The target is FliS, a bacterial flagellar export chaperone.

Target sequence: MNLAFALNTYNQTKATSEANKKDGYEAVKYALDQVIGSMEKLNNGLKAEEKEHHFERALSSIYFLQKCLDFEQGGELAKNLFKVYEYCRVQIIEFALKGTVKKLDTAIEFVQTILEGWEGIRT

Starting nanobody, numbered sequentially along the chain: QVQLVESGGGLVQAGGSLKVSCAASGRAVSRYAMAWFRQAPGKEREFVSGIRRGGSTEYADSVKGRFTISRDNTKNTVSLQMDSLKPEDTAVYYCAARSPDYEPLDDEDSLVYWGQGTQVTVSS

Co-folded model of the target and the binder:
Amino acid sequence: MNLAFALNTYNQTKATSEANKKDGYEAVKYALDQVIGSMEKLNNGLKAEEKEHHFERALSSIYFLQKCLDFEQGGELAKNLFKVYEYCRVQIIEFALKGTVKKLDTAIEFVQTILEGWEGIRT
Amino acid sequence: QVQLVESGGGLVQAGGSLKVSCAASGRAVSRYAMAWFRQAPGKEREFVSGIRRGGSTEYADSVKGRFTISRDNTKNTVSLQMDSLKPEDTAVYYCAARSPDYEPLDDEDSLVYWGQGTQVTVSS
């Protein structure tokens, strides 16, 4: 896996704000699930080509989630969510550079907690 | 880290019924999609049934109408009720878990956590 390619893909997604075309509970839920799933796969060992795929999915999904935040209406919650997503992004990048499996456990728990909260807001 | 432990396997005569259960650590049953796979001696492991976090279920064609998957989030268990058992249902039954919830439940490579399995033997 090429880390520079994964980071470049993340930046291109940031520039192409697709998140704003279709608001939705389901789009955010899907992205949260993708971050968790890719981190789980990375945490449990993968072949080299599968690692690159899951880095790309995780980083792209985090970018989407950060782009979906509404700081004006969301206030402190939006700020805290951004920090958690940024923590996860850093952990994934460090995992790619250093190869330690256990570092992602905390990030996985954080995103699982966010997903439970997200699922609970549906009226 | 998710630990999965199956129980309830045993010997049963053809036409009989058996219920196998999977106990999960933490809140895994509410957090993950859960599935049952089975492996007969000398054969490849195959999908039996699965249940997504939202509650929708899937079954292999060979067990539809005979097997029922259910879950209990309070007890953190997933169960497989097996009715009208046939000798070809003889296998080790494995509980498995994974995320994301949107991928096919029958894709063995997408599963992250596996139990040790429980033996089900159906005599003719």
């Amino acid at each position: 896996m090429n880390l520079a390619f994964a980071l470049n893909t993340y930046n291109q997604t940031k520039a192409t704000s697709e998140a704003n075309k279709k608001d939705g509970y389901e789009a955010v839920k899907y992205a949260l699930d993708q971050v968790i799933g890719s981190m789980e796969k990375l945490n449990n060992g993968l072949k080299a080509e599968e690692k690159e795929h899951h880095f790309e999915r995780a980083l792209s999904s985090i970018y989407f989630l950060q782009k979906c935040l509404d700081f004006e209406q969301g206030g402190e919650l939006a700020k805290n969510l951004f920090k958690v997503y940024e923590y996860c992004r850093v952990q994934i990048i460090e995992f790619a550079l250093k190869g330690t499996v256990k570092k992602l456990d905390t990030a996985i728990e954080f995103v699982q907690t966010i997903l439970e909260g997200w699922e609970g807001i549906r009226t | 880290q998710v630990q999965l432990v199956e129980s309830g396997g045993g010997l049963v005569q053809a036409g009989g019924s058996l219920k196998v259960s999977c106990a999960a650590s933490g809140r895994a049953v509410s957090r993950y999609a859960m599935a049952w796979f089975r492996q007969a001696p000398g054969k490849e492991r195959e999908f039996v049934s699965g249940i997504r976090r939202g509650g929708s279920t899937e079954y292999a064609d060979s067990v539809k109408g005979r097997f029922t998957i259910s879950r209990d989030n309070t007890k953190n268990t997933v169960s497989l009720q097996m009715d009208s058992l046939k000798p070809e249902d003889t296998a080790v039954y494995y509980c498995a878990a994974r995320s994301p919830d949107y991928e096919p439940l029958d894709d063995e490579d997408s599963l992250v956590y596996w139990g040790q399995g429980t033996q089900v033997t159906v005599s003719s």

All structures and binding outcomes here come from computer prediction, not from experiment.

Q: The binder's E103, in the CDR3 loop, forms a salt bridge with the target's R57. Is E103R a predicted upgrade?

A: No, a large downgrade, and the candidate cannot be placed reliably on FliS. Reversing the charge probably turns an attraction into repulsion between two arginines. The starting sequence remains the working design.

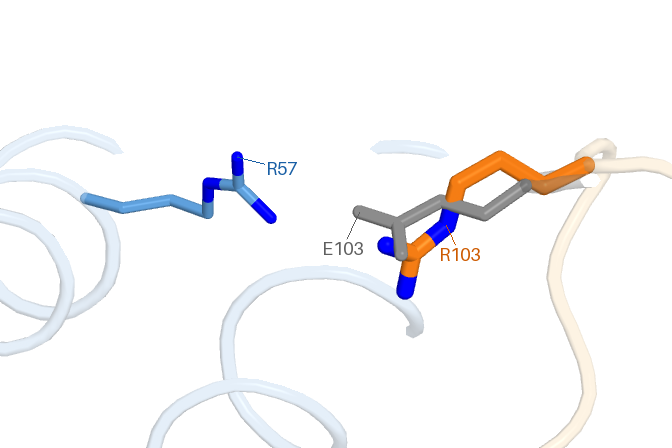
E103R beside the target's R57, with the old side chain gray, the new one orange and target residues blue. Here and below, any dashes link polar atoms that lie close in one sampled model; some don't hold up in repeat predictions, and the text doesn't count them.

Q: The binder's R27, in CDR1, pairs with the target's E116, while S99, in CDR3, grazes the target's D33, I36 and G37. Is R27N+S99Q expected to favour binding?

A: No, it is predicted to be strongly unfavourable, with no dependable binding arrangement. Asparagine gives up a positive charge facing an acidic surface, and glutamine may crowd the space that serine fits. Either replacement could be responsible.

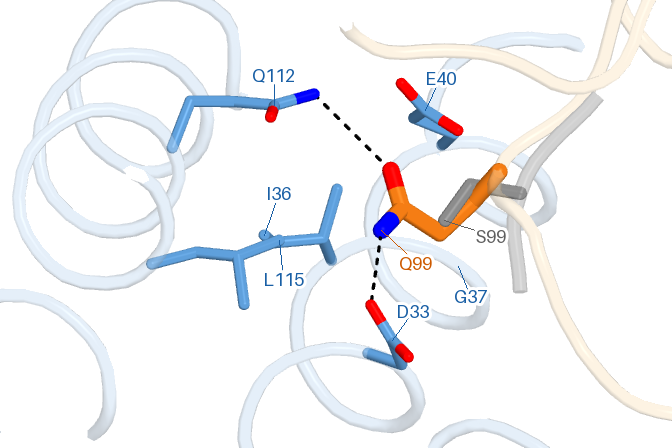
S99Q among the target's D33, I36, G37 and E40.

Q: The binder's P100, in CDR3, rests against the target's D33. Does P100W strengthen or weaken the modelled complex?

A: It strengthens it greatly, and this candidate becomes the working design. The tryptophan lies across the target's G37, E40 and K41. Glycine has no side chain, so it probably leaves room on the helix for a broad ring to settle. Nearby, the binder's S99 gains a backbone hydrogen bond to the target's E40. In CDR1, R27 switches from the target's E116 to E109, and R31 trades its E109 salt bridge for a hydrogen bond to the target's T113.

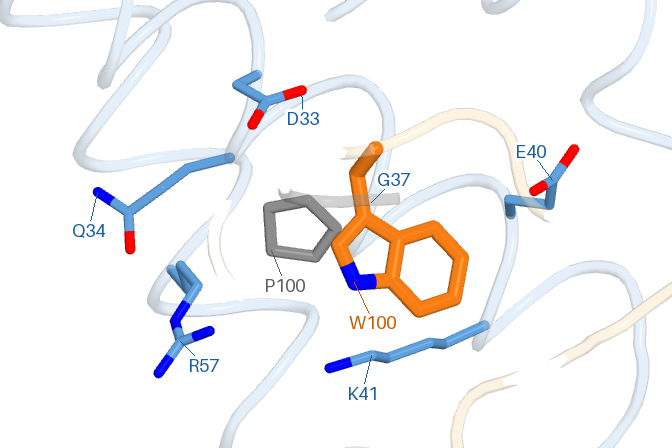
P100W with the target's D33, G37, E40 and K41.

Q: The binder's R31 leans on the target's Q112, hydrogen-bonds to T113 and forms a salt bridge with E116. Should I expect R31Q to leave binding intact, or change it?

A: Expect a change, much for the worse. Glutamine only brushes the target's Q112 and E116. Shorter and uncharged, it seems unable to do arginine's work on this acidic stretch. The working design keeps R31.

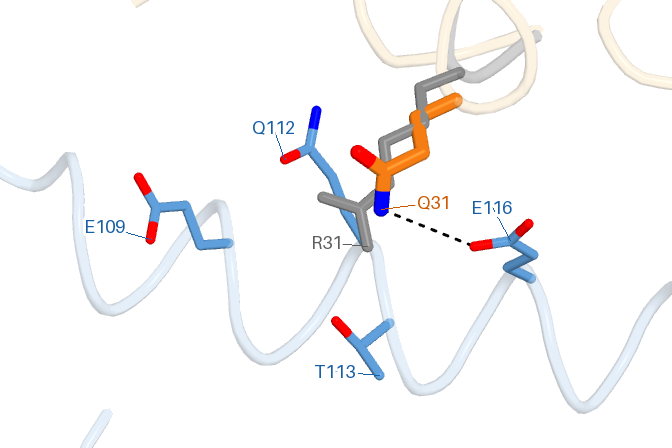
R31Q with the target's E109, Q112, T113 and E116.

Q: The binder's R98, at the base of CDR3, makes only slight contact with the target's E40. Is predicted binding preserved, improved or reduced following R98K?

A: Sharply reduced, so R98 stays. Lysine keeps both the charge and the slight contact, which leaves the direct interactions explaining little. Elsewhere, the binder's R31 and Y102 lose hydrogen bonds, though other contacts form. Arginine may help hold the loop in shape.

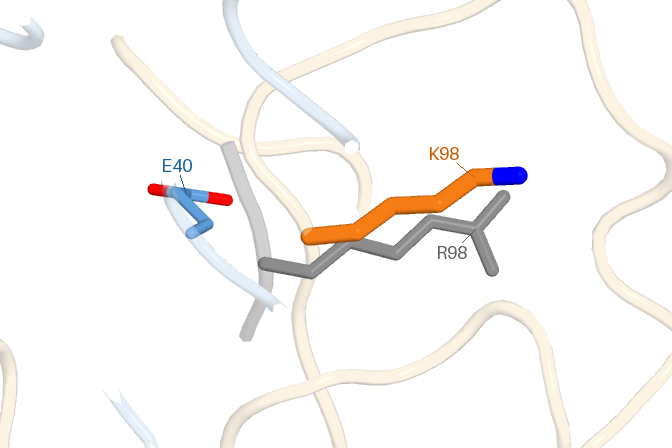
R98K near the target's E40.

Q: The binder's R98 grazes the target's E40, and its CDR3 neighbour D101 makes a backbone hydrogen bond to the target's D33. Is R98K+D101W a predicted upgrade?

A: No, a steep downgrade, with no trustworthy placement on the target. R98K is already costly alone, so this says little about D101W, except that the tryptophan does not rescue it.

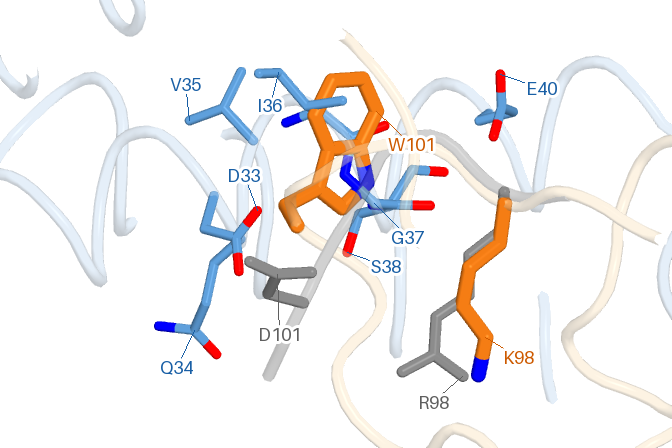
R98K+D101W laid onto the working design's pose, near the target's D33, G37 and E40.

Q: Could you say whether R31H, replacing the binder arginine that contacts the target's Q112, T113 and E116, is expected to be favourable?

A: It is predicted to be highly unfavourable. Histidine touches and hydrogen-bonds to the target's E116, but the salt bridge is gone, as is the one between the binder's R27 and the target's E109. Together with R31Q, this suggests that the position needs length and a dependable positive charge, beyond mere hydrogen bonding.

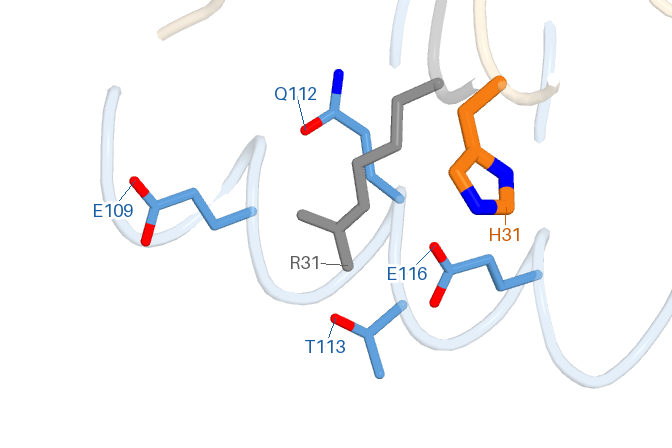
R31H with the target's E109, Q112, T113 and E116.

Q: The binder's Y102, in CDR3, sits against the target's Y30, D33 and Q34. It hydrogen-bonds to the target's R57 and, through its backbone, to D33. Does Y102W strengthen or weaken the modelled complex?

A: It weakens it considerably, and Y102 stays. Tryptophan touches more of the target, adding K41, but lies against R57 without hydrogen-bonding to it. Tyrosine's size and hydroxyl may suit this site better, and broader contact need not mean a better fit.

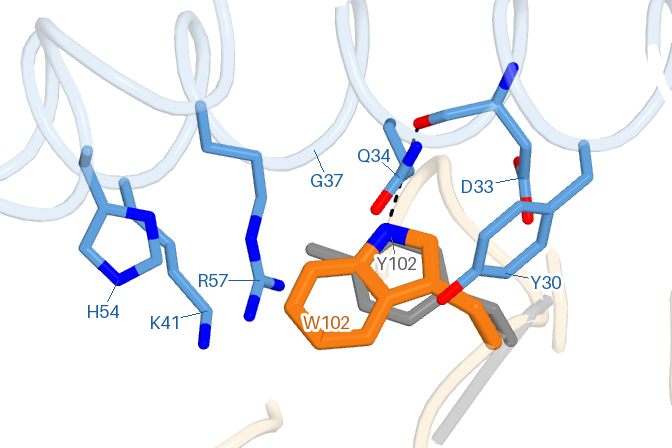
Y102W with the target's Y30, D33, Q34, K41 and R57.

Q: The binder's S99 hydrogen-bonds to the target's E40 and Q112. Y113, at the end of CDR3, both touches that E40 and hydrogen-bonds to it. Should I expect S99R+Y113R to leave binding intact, or change it?

A: Expect it to become far worse, with no credible complex emerging. Arginines might seem natural partners for a glutamate, but two long side chains may not fit where serine and tyrosine already engage it. Their separate effects are unknown.

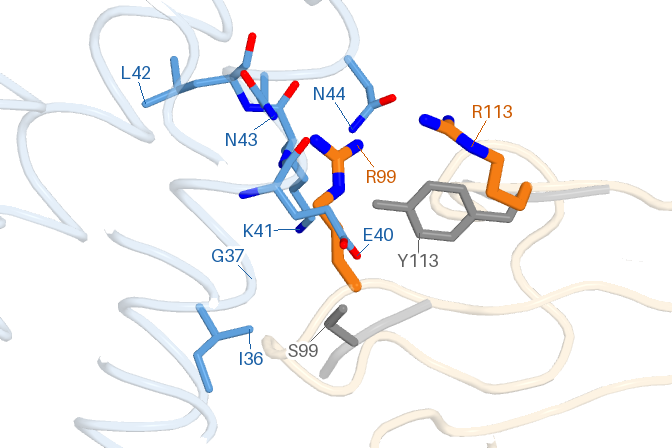
S99R+Y113R laid onto the working design's pose, near the target's I36, E40 and N44.

Q: The binder's W100 covers the target's G37, E40 and K41, and its E103 now forms a salt bridge with that K41. Is predicted binding preserved, improved or reduced following W100L+E103L?

A: Greatly reduced, and the candidate's position on FliS becomes uncertain. The pair removes both a flat ring and a complementary charge, and leucine supplies neither. Either loss or both may matter.

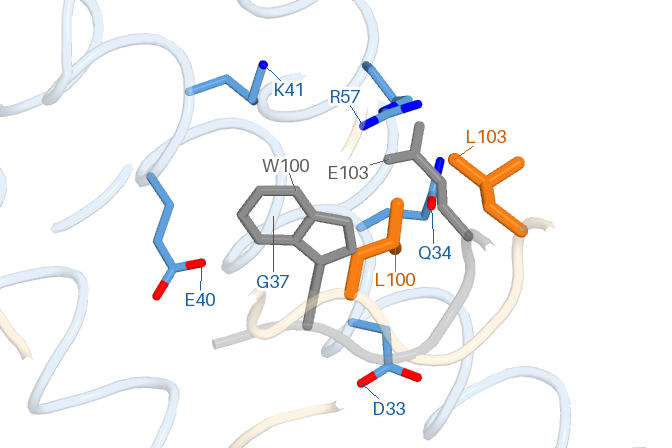
W100L+E103L with the target's G37, E40, K41 and R57.

Q: The binder's S99 bonds to the target's E40 and Q112, and Y102 contacts the target's Y30, D33, Q34 and R57. Is S99I+Y102L a predicted upgrade?

A: No, a clear downgrade. Isoleucine nestles against the target's I36, E40 and Q112 and keeps the backbone bond to E40, while leucine reaches only the target's Y30 and D33. Neither side chain can hydrogen-bond, and the added nonpolar contact apparently does not make up for that.

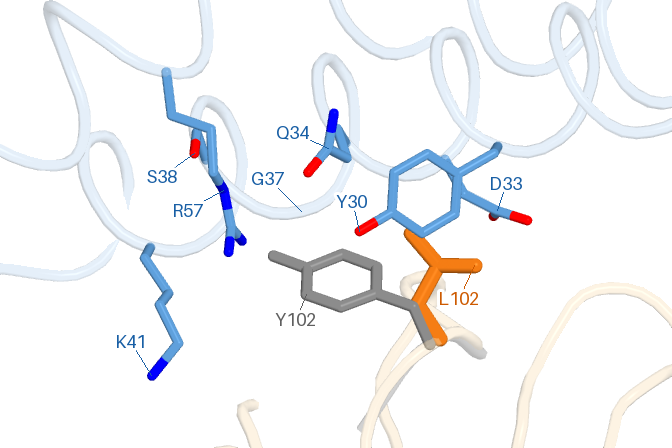
Y102L with the target's Y30, D33, Q34 and R57.

Q: The backbones of the binder's D101 and Y102 both bond to the target's D33, and the tyrosine also reaches the target's Y30, Q34 and R57. Is D101R+Y102R expected to favour binding?

A: No, the prediction is very unfavourable and offers no reliable bound structure. Although the target's D33 is acidic, its R57 is close by and could repel added positive charge. Losing the tyrosine ring may also contribute.

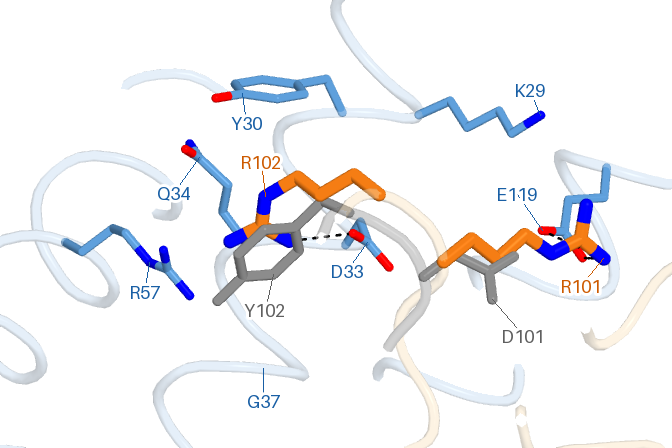
D101R+Y102R with the target's K29, Y30, D33 and R57.

Q: The binder's V112, late in CDR3, rests on the target's E40 and N44, while Y102 spans the target's Y30, D33, Q34 and R57. Does Y102W+V112P strengthen or weaken the modelled complex?

A: It weakens it markedly. Tryptophan now meets the target's D33, Q34 and G37, and proline retains only the target's N44. Y102W alone is enough for a large setback, so proline's own effect is unclear.

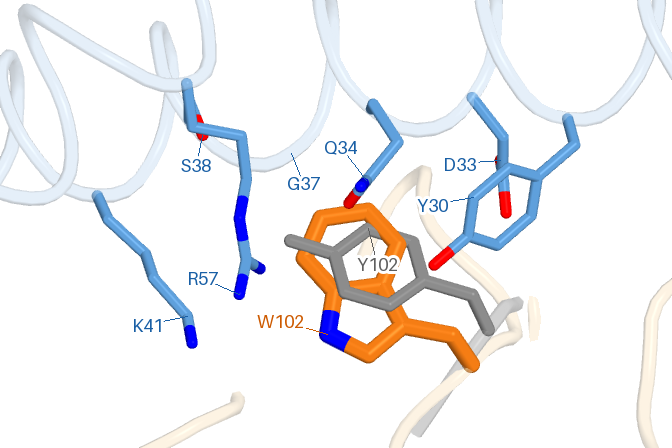
Y102W with the target's Y30, D33, Q34, G37 and R57.

Q: The binder's Y32, in CDR1, now only skims the target's Q112. Should I expect Y32D to leave binding intact, or change it?

A: Expect a change, plainly for the worse. Aspartate finds no lasting partner on FliS. The binder's R27 swings from the target's E109 to E40, and its R31 and S99 each lose a hydrogen bond. A negative charge is probably unwelcome near this acidic surface, even without direct contact. The working design keeps Y32.

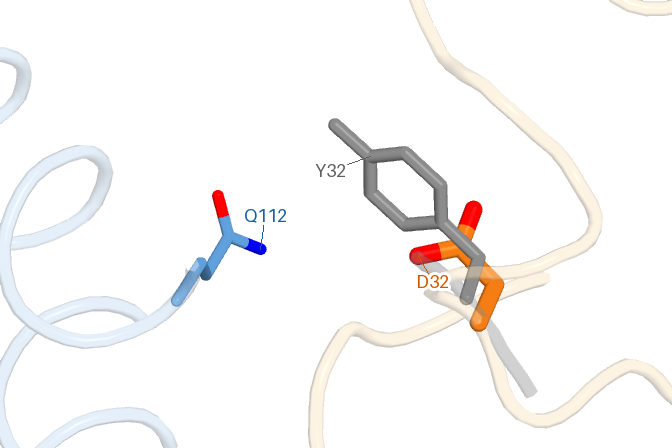
Y32D near the target's Q112.

Q: The binder's Y102 hydrogen-bonds to the target's R57 and D33, and E103 pairs with the target's K41. Is predicted binding preserved, improved or reduced following Y102W+E103Q?

A: Heavily reduced. Tryptophan lies against the target's Y30, D33 and R57 without those bonds, and neutral glutamine scarcely meets the target's K41. The lost salt bridge may add to the cost, but Y102W could account for the result by itself.

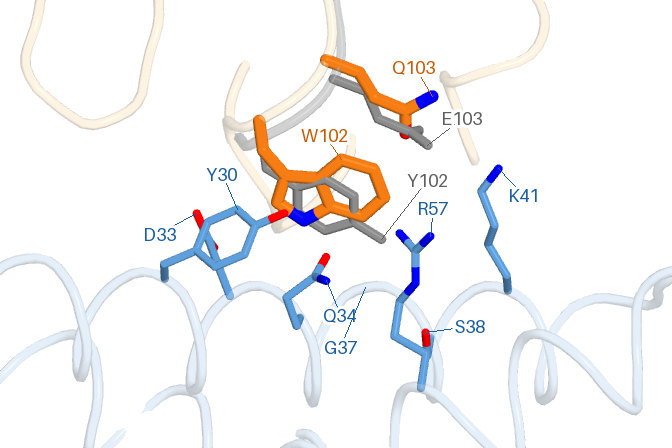
Y102W+E103Q with the target's Y30, D33, K41 and R57.

Q: The binder's V112 sits against the target's E40 and N44. Is V112L a predicted upgrade?

A: No, more of a sidegrade. Leucine touches the same two residues, while gains and losses elsewhere appear to balance. The site seems to accept a slightly larger nonpolar side chain without rewarding it, and the working design keeps valine.

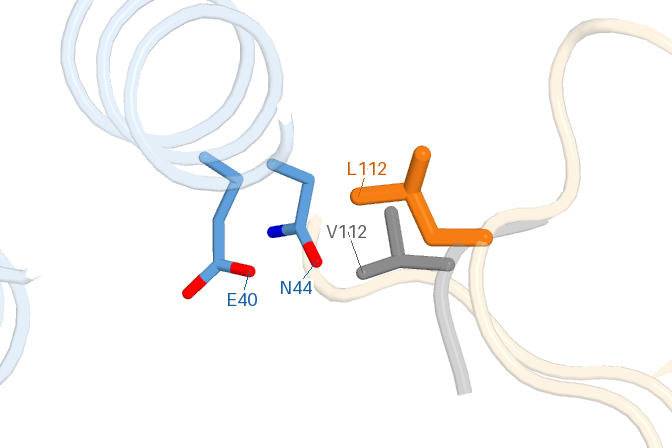
V112L against the target's E40 and N44.

Q: The binder's Y32 is at the fringe of the target's Q112, and W100 lies over the target's G37, E40 and K41. Could you say whether Y32L+W100Y is expected to be favourable?

A: Yes, it is predicted to be clearly favourable, and this becomes the working design. Y100 still covers the target's G37 and K41 and adds a hydrogen bond to K41, while L32 makes no persistent target contact. The binder's Y113 gains a hydrogen bond to the target's N44, and R27 moves to the target's E40. Tyrosine may offer both a flat ring and a polar tip, and leucine avoids the charge that aspartate brings. Neither is tested alone, so the credit belongs to the pair.

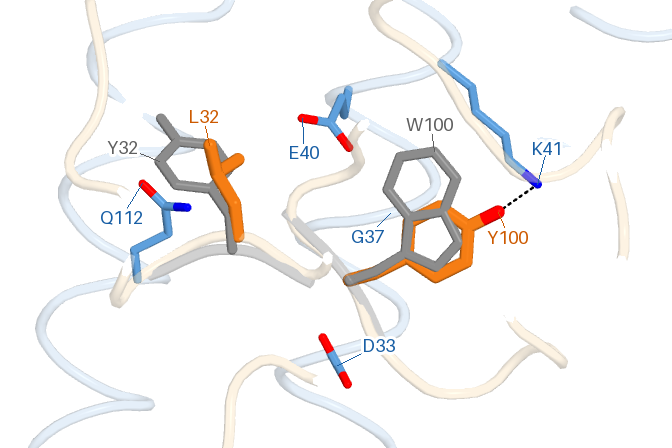
Y32L+W100Y with the target's G37, E40, K41 and Q112.

Q: The binder's R27 now forms a salt bridge with the target's E40, and D101 bonds through its backbone to the target's D33. Does R27V+D101V strengthen or weaken the modelled complex?

A: It weakens it substantially, and the candidate is set aside. V27 has no stable contact with FliS, while V101 preserves the backbone bond. The binder's Y102 shifts, losing the target's Q34 and R57 and bonding to its E26. The missing salt bridge is a plausible cause, but D101V may also disturb the loop.

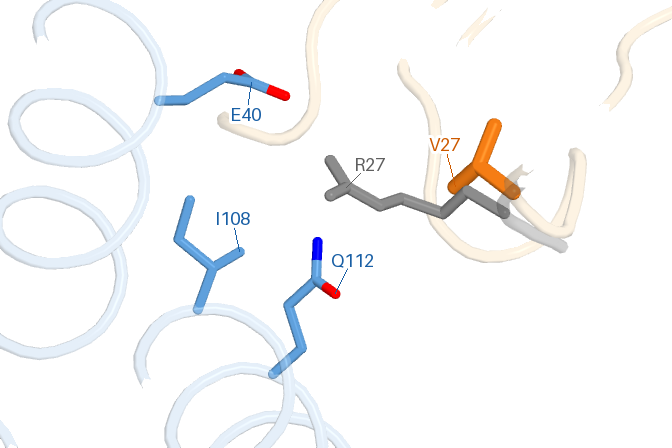
R27V with the target's E40, I108 and Q112.

The best design overall carries Y32L+P100Y relative to the start, reaching Y100 by way of tryptophan. It is predicted to bind far better than the starting nanobody, with a confidently modelled interface.

Final sequence: QVQLVESGGGLVQAGGSLKVSCAASGRAVSRLAMAWFRQAPGKEREFVSGIRRGGSTEYADSVKGRFTISRDNTKNTVSLQMDSLKPEDTAVYYCAARSYDYEPLDDEDSLVYWGQGTQVTVSS

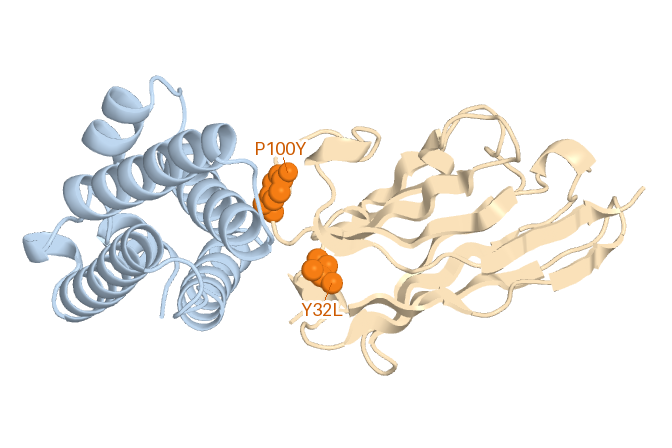
The final complex, with the target pale blue, the binder pale orange and the side chains that differ from the start as orange spheres.

The predictions favour an aromatic ring at binder position 100, lying over the target's G37 and K41. Tryptophan there gives the one gain traceable to a single replacement, and tyrosine paired with L32 does better still. They also favour tyrosine at binder position 102, against the target's Y30, D33 and Q34 and bonded to R57.

Binder arginines meet the target's acidic residues: R31 pairs with E116, R27 with E40, and the untested R53 with D33 and E119. R31 has the firmest support, since both single replacements cost heavily. The target's E40 also takes hydrogen bonds from the binder's small S99 and from Y113, while valine or leucine serves at position 112. The binder's R98, D101 and E103 are best retained, although R98 and E103 have no prominent contact in the final model and D101 is only ever changed in pairs.

The predictions argue against a negative charge at binder position 32, tryptophan at 102 and even lysine at 98. They also discourage adding arginines to CDR3 simply because the target looks acidic. Every such candidate fares far worse, perhaps from crowding or because the target's K41 and R57 border that loop.